# A nanobody against a Legionella sensory histidine kinase

The starting design is a nanobody that sits against a largely helical face of its target, a sensory histidine kinase / response regulator from Legionella. All structures and outcomes here come from computational prediction, and no binding has been measured.

Target sequence, possibly a single domain of the protein: MENNQGKRSSDALENKPDLLNLANFPLLNEQAGLNTANSKSVLAEMLTIMVNDSLPNDLARMKEAHDLNDWESTQNIAHKIKGGAVYLGTVRLKMACQHLEHYWKSGHSELLEPLYQQVITVINDSLEAMNDWLEKHG

Starting nanobody: QVQLVESGGGLVQAGGSLRLSCAASGSTSSIDRIGWYRQAPGKERELVAAIFSIFDYIYYADSVKGRFTISRDNAKNTVYLQMNSLKPEDTAVYYCAAYILETNEEYWGQGTQVTVSS

This is the structural model for those sequences.
């Protein structure tokens, strides 16, 4: 654990727009999901579980932990969401969750709220992208 | 860096049962999908059943649903395929296969013959 004052005074120099700018990462990389699922029909089933069950439940749990100011639980849930995102190719969601998780583990706190809000936004965008894919291929 | 060894194949009467085993060794904690394919003479290889690490999702081909059950014994690093109510059309060479997401590589066993007689 180092001096928090030093870390906070350098936050303006940590290139914060980079942590909060995920536009270069796709919402859904179909080929990455297909490599795991082995077929479009299996990928569709997995995305359906993600959209209808797993991600909505994790979103609700994350908001509840956040409302209690419980950042450890909040980032633990982000870690769980990241695991699914890696498998299904929701790359921007993976990155959003990873940035929040890693920032928490670094011991800094200034960006936790904007990183959390980014995760919430990307979850909703990812749900839309997965639903669009399912409508086209489901 | 995963090695797979199948066993349990053989000749069985229609209506009978067999249990296939797939013993995995090497970097087995990295496996993201493990399961069974089969290939009958003159047909393409098809995925029969698989365990995915995500969502604890288990896949079965329509032709085997309700008759085959895939399971895993983590202590033995072994995946099983319990095949019940066997039919002549289940006759095939059965292959165990494992996929590792990190390396995008798939590993295969050498196969075990299952023959179901009328």
């Amino acid at each position: 654990m180092e001096n928090n004052q030093g870390k906070r005074s350098s936050d303006a120099l940590e290139n914060k727009p980079d942590l909060l700018n995920l536009a270069n990462f796709p919402l859904l990389n179909e080929q990455a999901g297909l490599n795991t699922a082995n077929s479009k029909s299996v990928l569709a089933e997995m995305l359906t579980i993600m959209v209808n069950d797993s991600l909505p439940n994790d979103l609700a749990r994350m908001k509840e932990a956040h409302d209690l100011n419980d950042w450890e639980s909040t980032q633990n849930i982000a870690h769980k969401i990241k695991g699914g995102a890696v498998y299904l190719g929701t790359v921007r969601l993976k990155m959003a969750c990873q940035h929040l998780e890693h920032y928490w583990k670094s011991g800094h706190s200034e960006l936790l709220e904007p990183l959390y809000q980014q995760v919430i936004t990307v979850i909703n965008d990812s749900l839309e992208a997965m639903n669009d894919w399912l409508e086209k291929h489901g | 860096q995963v090695q797979l060894v199948e066993s349990g194949g053989g000749l069985v009467q229609a209506g009978g049962s067999l249990r296939l085993s797939c013993a995995a060794s090497g970097s087995t904690s990295s496996i993201d999908r493990i399961g069974w394919y089969r290939q009958a003479p003159g047909k393409e290889r098809e995925l029969v059943a698989a365990i995915f690490s995500i969502f604890d999702y288990i896949y079965y081909a329509d032709s085997v649903k309700g008759r085959f059950t895939i399971s895993r014994d983590n202590a033995k690093n072994t995946v099983y395929l319990q095949m019940n109510s066997l039919k002549p059309e289940d006759t095939a060479v059965y292959y165990c296969a494992a996929y590792i997401l990190e390396t995008n590589e798939e590993y295969w066993g050498q196969g075990t013959q299952v023959t179901v007689s009328s």

Numbering is sequential along each chain, with no antibody scheme applied. The binder's CDR2 supplies the hydrophobic centre: Phe52, Ile54 and Phe55 gather around target Met46, while binder Tyr57 hydrogen-bonds to target Glu45. On one side, target Tyr87 is surrounded by binder Asp32, Ser53, Ile54 and Leu101. On another, binder Arg33, Tyr37 and Tyr99 meet the target stretch from Asn35 to Asn38, where a helix runs into a loop.

Each variant is built on the best design so far, the parent, and compared with it.

## The hydrophobic centre and its CDR1 neighbours

The first variant combines F52T and I54V, and the predicted effect is strongly negative. In the parent, Phe52 covers target Ala37, Val42 and Met46, and Ile54 reaches target Met46, Gly84, Tyr87 and Leu88. The variant cannot be placed reliably. Both swaps shrink side chains, so lost hydrophobic burial is a likely cause, though their shares cannot be separated.

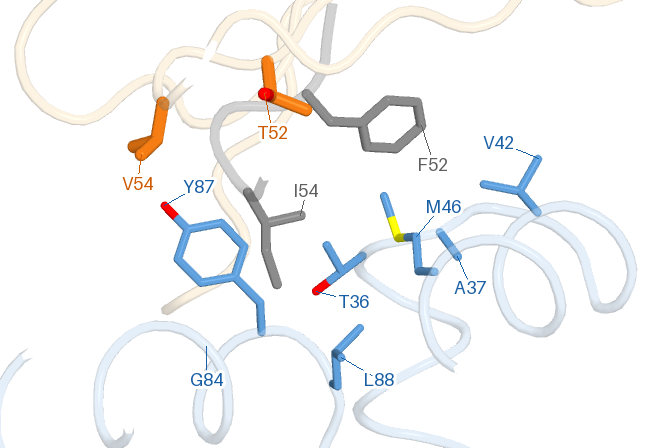
F52T and I54V superimposed on the parent's pose near target Val42, Met46 and Tyr87, with old side chains gray, new ones orange and target residues blue. Dashes in these pictures mark polar contacts in a single prediction; a bond that most other predictions lack is treated as absent in the text.

D32V, R33F and S53G together have a negative predicted effect. Binder Asp32 and Ser53 give up side-chain hydrogen bonds to target Tyr87, although the new glycine bonds to it through its backbone. The arginine's bonds to the target backbone at Asn35 and Thr36 also go, and the phenylalanine lies against target Thr36, Met46 and Tyr87. The nanobody docks differently, suggesting that these polar groups help set its orientation.

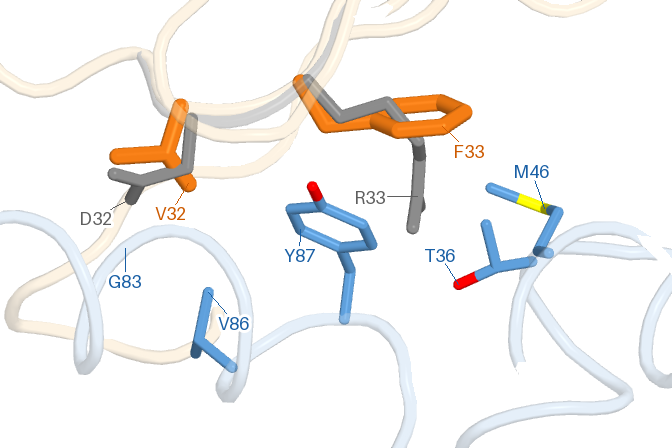
R33F and D32V near target Thr36, Met46 and Tyr87, with the parent overlaid on the variant's pose.

With F55M alone, the predicted effect is large and negative. Binder Phe55 nestles among target Met46, Ile49, Met50, Ser54 and Leu88, whereas methionine only grazes Met46 and Leu88. Binder Ile54 also loses its hold on those two residues. Hydrophobicity alone seems insufficient here: the patch appears to need the breadth and rigidity of a ring.

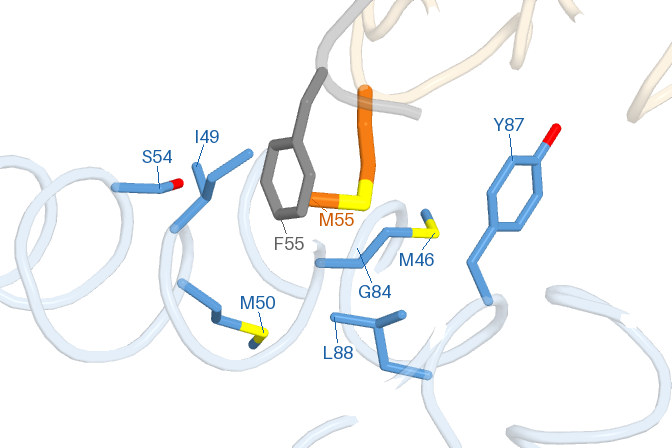
F55M among target Met46, Ile49, Met50 and Leu88.

Combining D32E, F55L and Y57T gives a strongly negative predicted effect. No dependable pose emerges, so I can reason only from the parent. Leucine offers the target's Met46 patch less surface, threonine probably falls short of target Glu45 and Ile49, and glutamate lengthens the side chain that bonds to target Tyr87. Any of these could contribute.

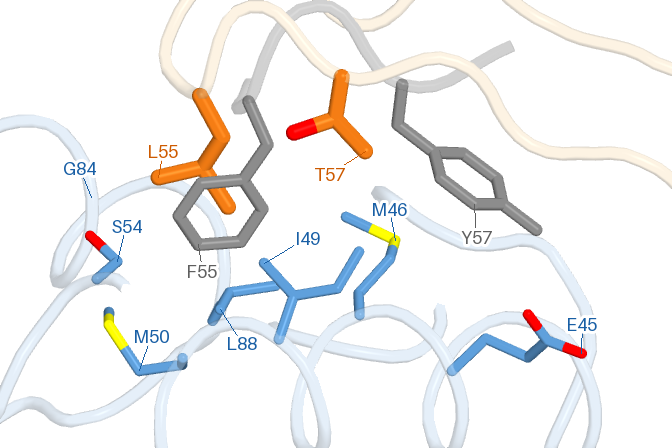
F55L and Y57T beside target Glu45, Met46, Ile49 and Met50.

The single swap F52Y has a positive predicted effect. The ring keeps its contacts with target Ala37, Val42 and Met46 and now hydrogen-bonds to the Ala37 backbone. Nearby, binder Tyr57 trades contact with target Ile49 for Val42. The added hydroxyl plausibly satisfies a polar group at the edge of the patch without sacrificing burial. This variant becomes the parent.

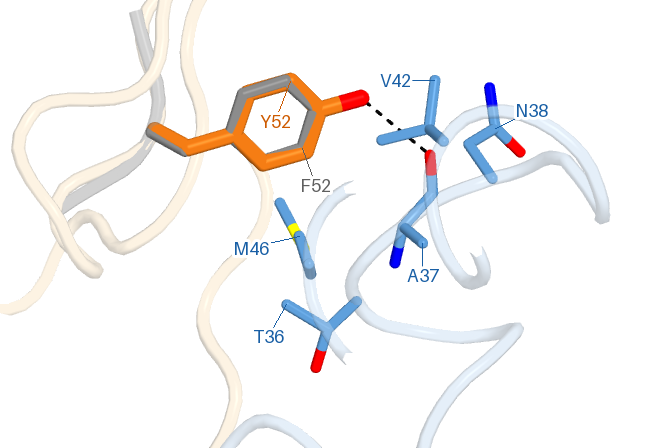
F52Y next to target Ala37, Val42 and Met46.

## The Tyr87 helix and the Glu45 edge

For I54Y with Y57N, the predicted effect is negative. Binder Tyr54 gives up the isoleucine's contacts with target Met46 and Leu88, lies over Gly83, Gly84 and Tyr87, and bonds to the backbone of Lys80 and Gly84. Binder Asn57 touches target Met46, where the tyrosine covered Val42 and Glu45. The new bonds may not repay the lost packing, but neither swap is tested alone. The parent stays.

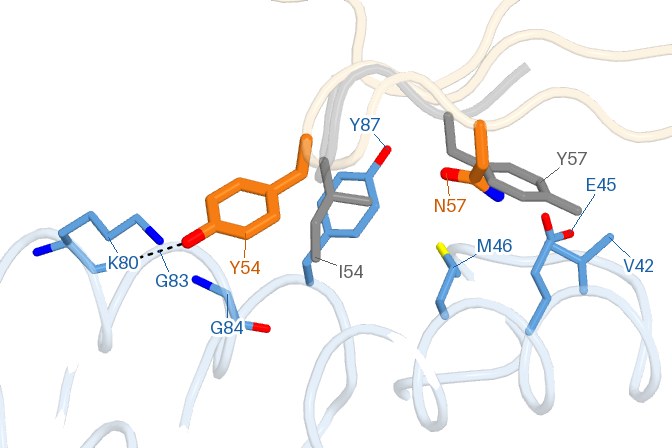
I54Y and Y57N with target Glu45, Met46, Lys80, Gly84 and Tyr87.

Pairing I54Y with L101I gives a positive predicted effect. Binder Tyr54 again covers target Gly83, Gly84 and Tyr87, this time bonding to both the backbone and side chain of Lys80. Glycines leave a flat, open spot on a helix, which can suit an aromatic ring. Binder Ile101 keeps the leucine's contacts with target Val86 and Tyr87 and adds Thr36. The contrast with the previous variant could come from the isoleucine, from retaining binder Tyr57, or both. Both swaps are carried forward.

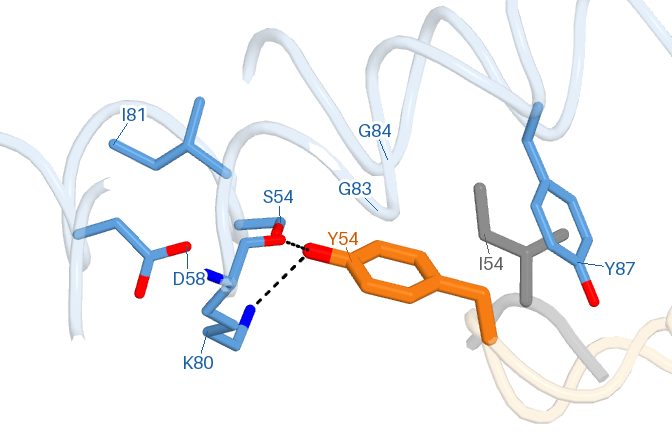
I54Y against target Lys80, Gly83, Gly84 and Tyr87.

Next come Y52R and Y57Q, whose joint predicted effect is strongly negative. The parent's Tyr52 covers target Ala37, Val42 and Met46, and its Tyr57 lies along target Val42, Glu45 and Ile49. With both rings replaced, the nanobody finds no convincing position. Flexible polar side chains, one of them charged, are probably poor cover for this mostly nonpolar surface.

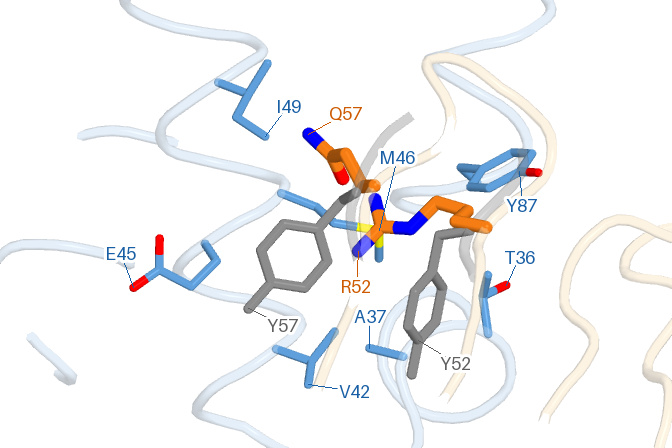
Y52R and Y57Q overlaid on the parent's pose near target Ala37, Val42, Glu45 and Met46.

A variant carrying S53G, Y57N and I58E shows a positive predicted effect and takes over as parent. Binder Gly53 preserves the backbone bond to target Tyr87. Binder Asn57 exchanges the tyrosine's broad packing for a hydrogen bond to target Glu45 and contact with Met46. Binder Glu58 only brushes target Val42 and Glu45, where isoleucine made no lasting contact. Target Asn38 also changes partners, gaining binder Arg33 and Leu47 while losing binder Tyr37.

S53G and Y57N each appeared earlier in an unfavorable combination, so their value may depend on their neighbours, and no single swap can take the credit.

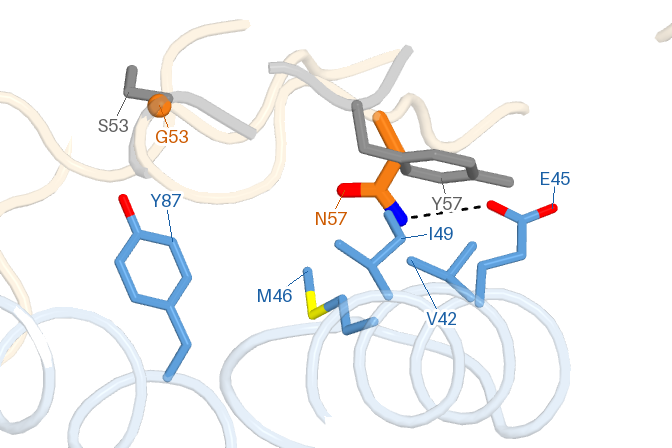
Y57N and S53G with target Glu45, Met46 and Tyr87.

## The rim around target Thr36 and Asn38

The predicted effect of E58V with I101T is strongly negative. Binder position 58 remains marginal to the interface. Binder Thr101 hydrogen-bonds to target Thr36 but loses the isoleucine's packing against Thr36, Val86 and Tyr87, and binder Asp32 drops its side-chain bond to target Tyr87. I suspect the loss of nonpolar cover matters most, although the pairing leaves that unproven.

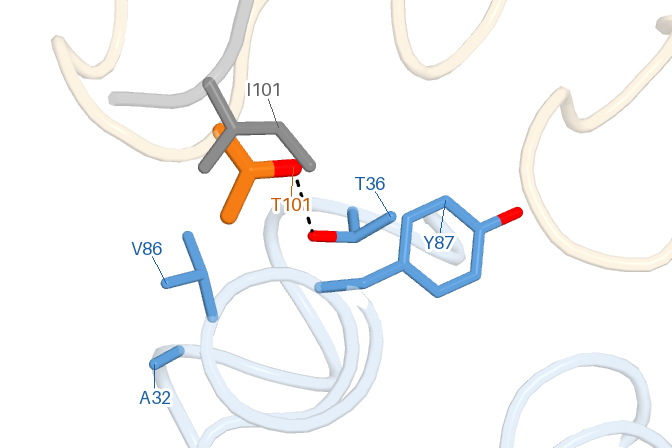
I101T beside target Thr36, Val86 and Tyr87.

R33K and Y59H produce a negative predicted effect. Lysine keeps the bond to target Asn38 but loses those to the Asn35 and Thr36 backbone, probably because its amine cannot span acceptors as arginine's broad guanidinium does. Binder His59 still touches target Asn38 and Val42 but no longer reaches Ser39. Both swaps thin the contact with this rim.

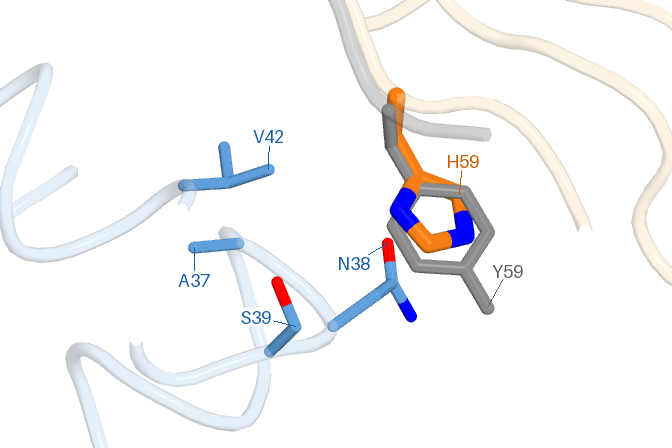
Y59H near target Asn38, Ser39 and Val42.

## The surface between target Met46 and Tyr87

When Y52S, F55A and E102L are combined, the predicted effect is strongly negative. In the parent, Tyr52 and Phe55 both contact target Met46 and Tyr87, while binder Glu102 forms a salt bridge with target Lys94. The variant has no trustworthy pose, which is consistent with removing much of the hydrophobic centre and a charge pair at once.

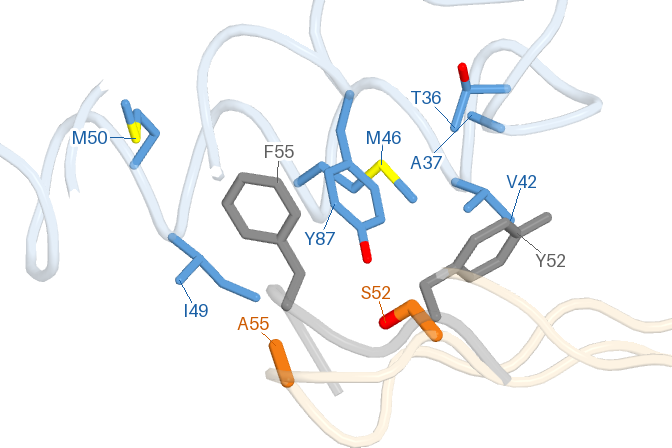
Y52S and F55A superimposed on the parent's pose, with target Val42, Met46, Met50 and Tyr87.

D32F, F55Y and N57E have a large negative predicted effect. The binding position is too uncertain for new contacts to be read. Phenylalanine cannot make the aspartate's side-chain bond to target Tyr87, tyrosine brings a hydroxyl to a nonpolar patch, and glutamate could repel target Glu45. Each is a plausible liability.

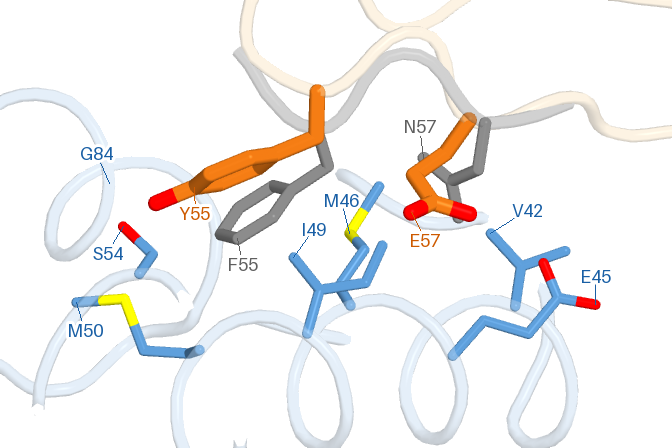
F55Y and N57E placed on the parent's pose near target Glu45, Met46, Ile49 and Met50.

For D32W with G53W, the predicted effect is again strongly negative. The parent's Asp32 and Gly53 are small residues that both hydrogen-bond to target Tyr87. Two indole rings probably overcrowd that corner, though there is no reliable pose to confirm it.

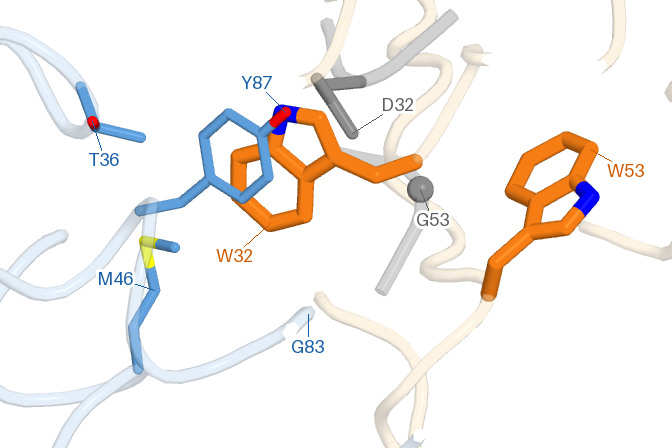
D32W and G53W around target Thr36, Met46, Gly83 and Tyr87.

Swapping in G53N, F55L and E102K yields a strongly negative predicted effect, with no settled placement on the target. Asparagine adds bulk beside target Tyr87, leucine removes the ring from the Met46 patch, and lysine puts a like charge opposite target Lys94. Which matters most is unresolved, and the parent is retained.

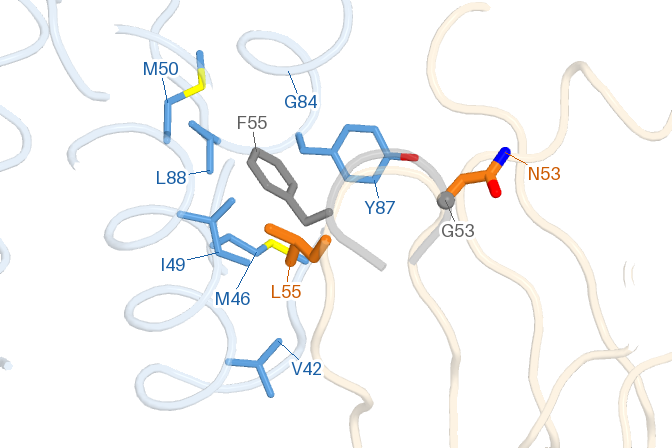
F55L and G53N overlaid on the parent's pose near target Met46, Met50, Tyr87 and Leu88.

## The whole interface

The best design carries F52Y, S53G, I54Y, Y57N, I58E and L101I. Relative to the start, the predicted effect is strongly positive, and the interface is modelled with confidence.

Final nanobody: QVQLVESGGGLVQAGGSLRLSCAASGSTSSIDRIGWYRQAPGKERELVAAIYGYFDNEYYADSVKGRFTISRDNAKNTVYLQMNSLKPEDTAVYYCAAYIIETNEEYWGQGTQVTVSS

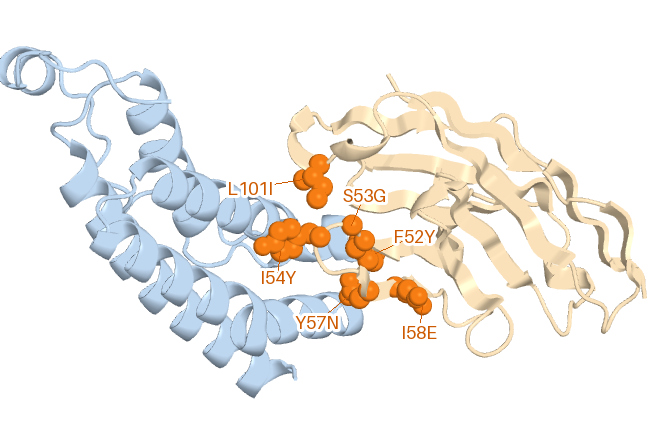
The final complex, with the target pale blue, the binder pale orange and side chains that differ from the start shown as orange spheres.

The predictions favor an aromatic centre in CDR2. Binder position 55 does best as phenylalanine, spread over target Met46, Ile49, Met50 and Leu88. Binder position 52 prefers tyrosine, which keeps a ring on target Val42 and Met46 while bonding to the Ala37 backbone. These two preferences have support from single swaps. Binder Tyr54, over the target's glycine pair and bonded to Lys80, is favored as part of a combination.

Around that centre, the evidence also comes from combined swaps. The favored binder surrounds target Tyr87 with compact hydrogen-bonding residues, Asp32 and Gly53, and the nonpolar Ile101. It uses Arg33 to hold the target backbone at Asn35 and Thr36, a neutral Asn57 to bond to target Glu45, and Glu102 to pair with target Lys94. The predictions argue against shrinking the central rings or replacing them with flexible chains, crowding target Tyr87 or stripping its nonpolar cover, and placing like charges at binder positions 57 and 102, opposite target Glu45 and Lys94.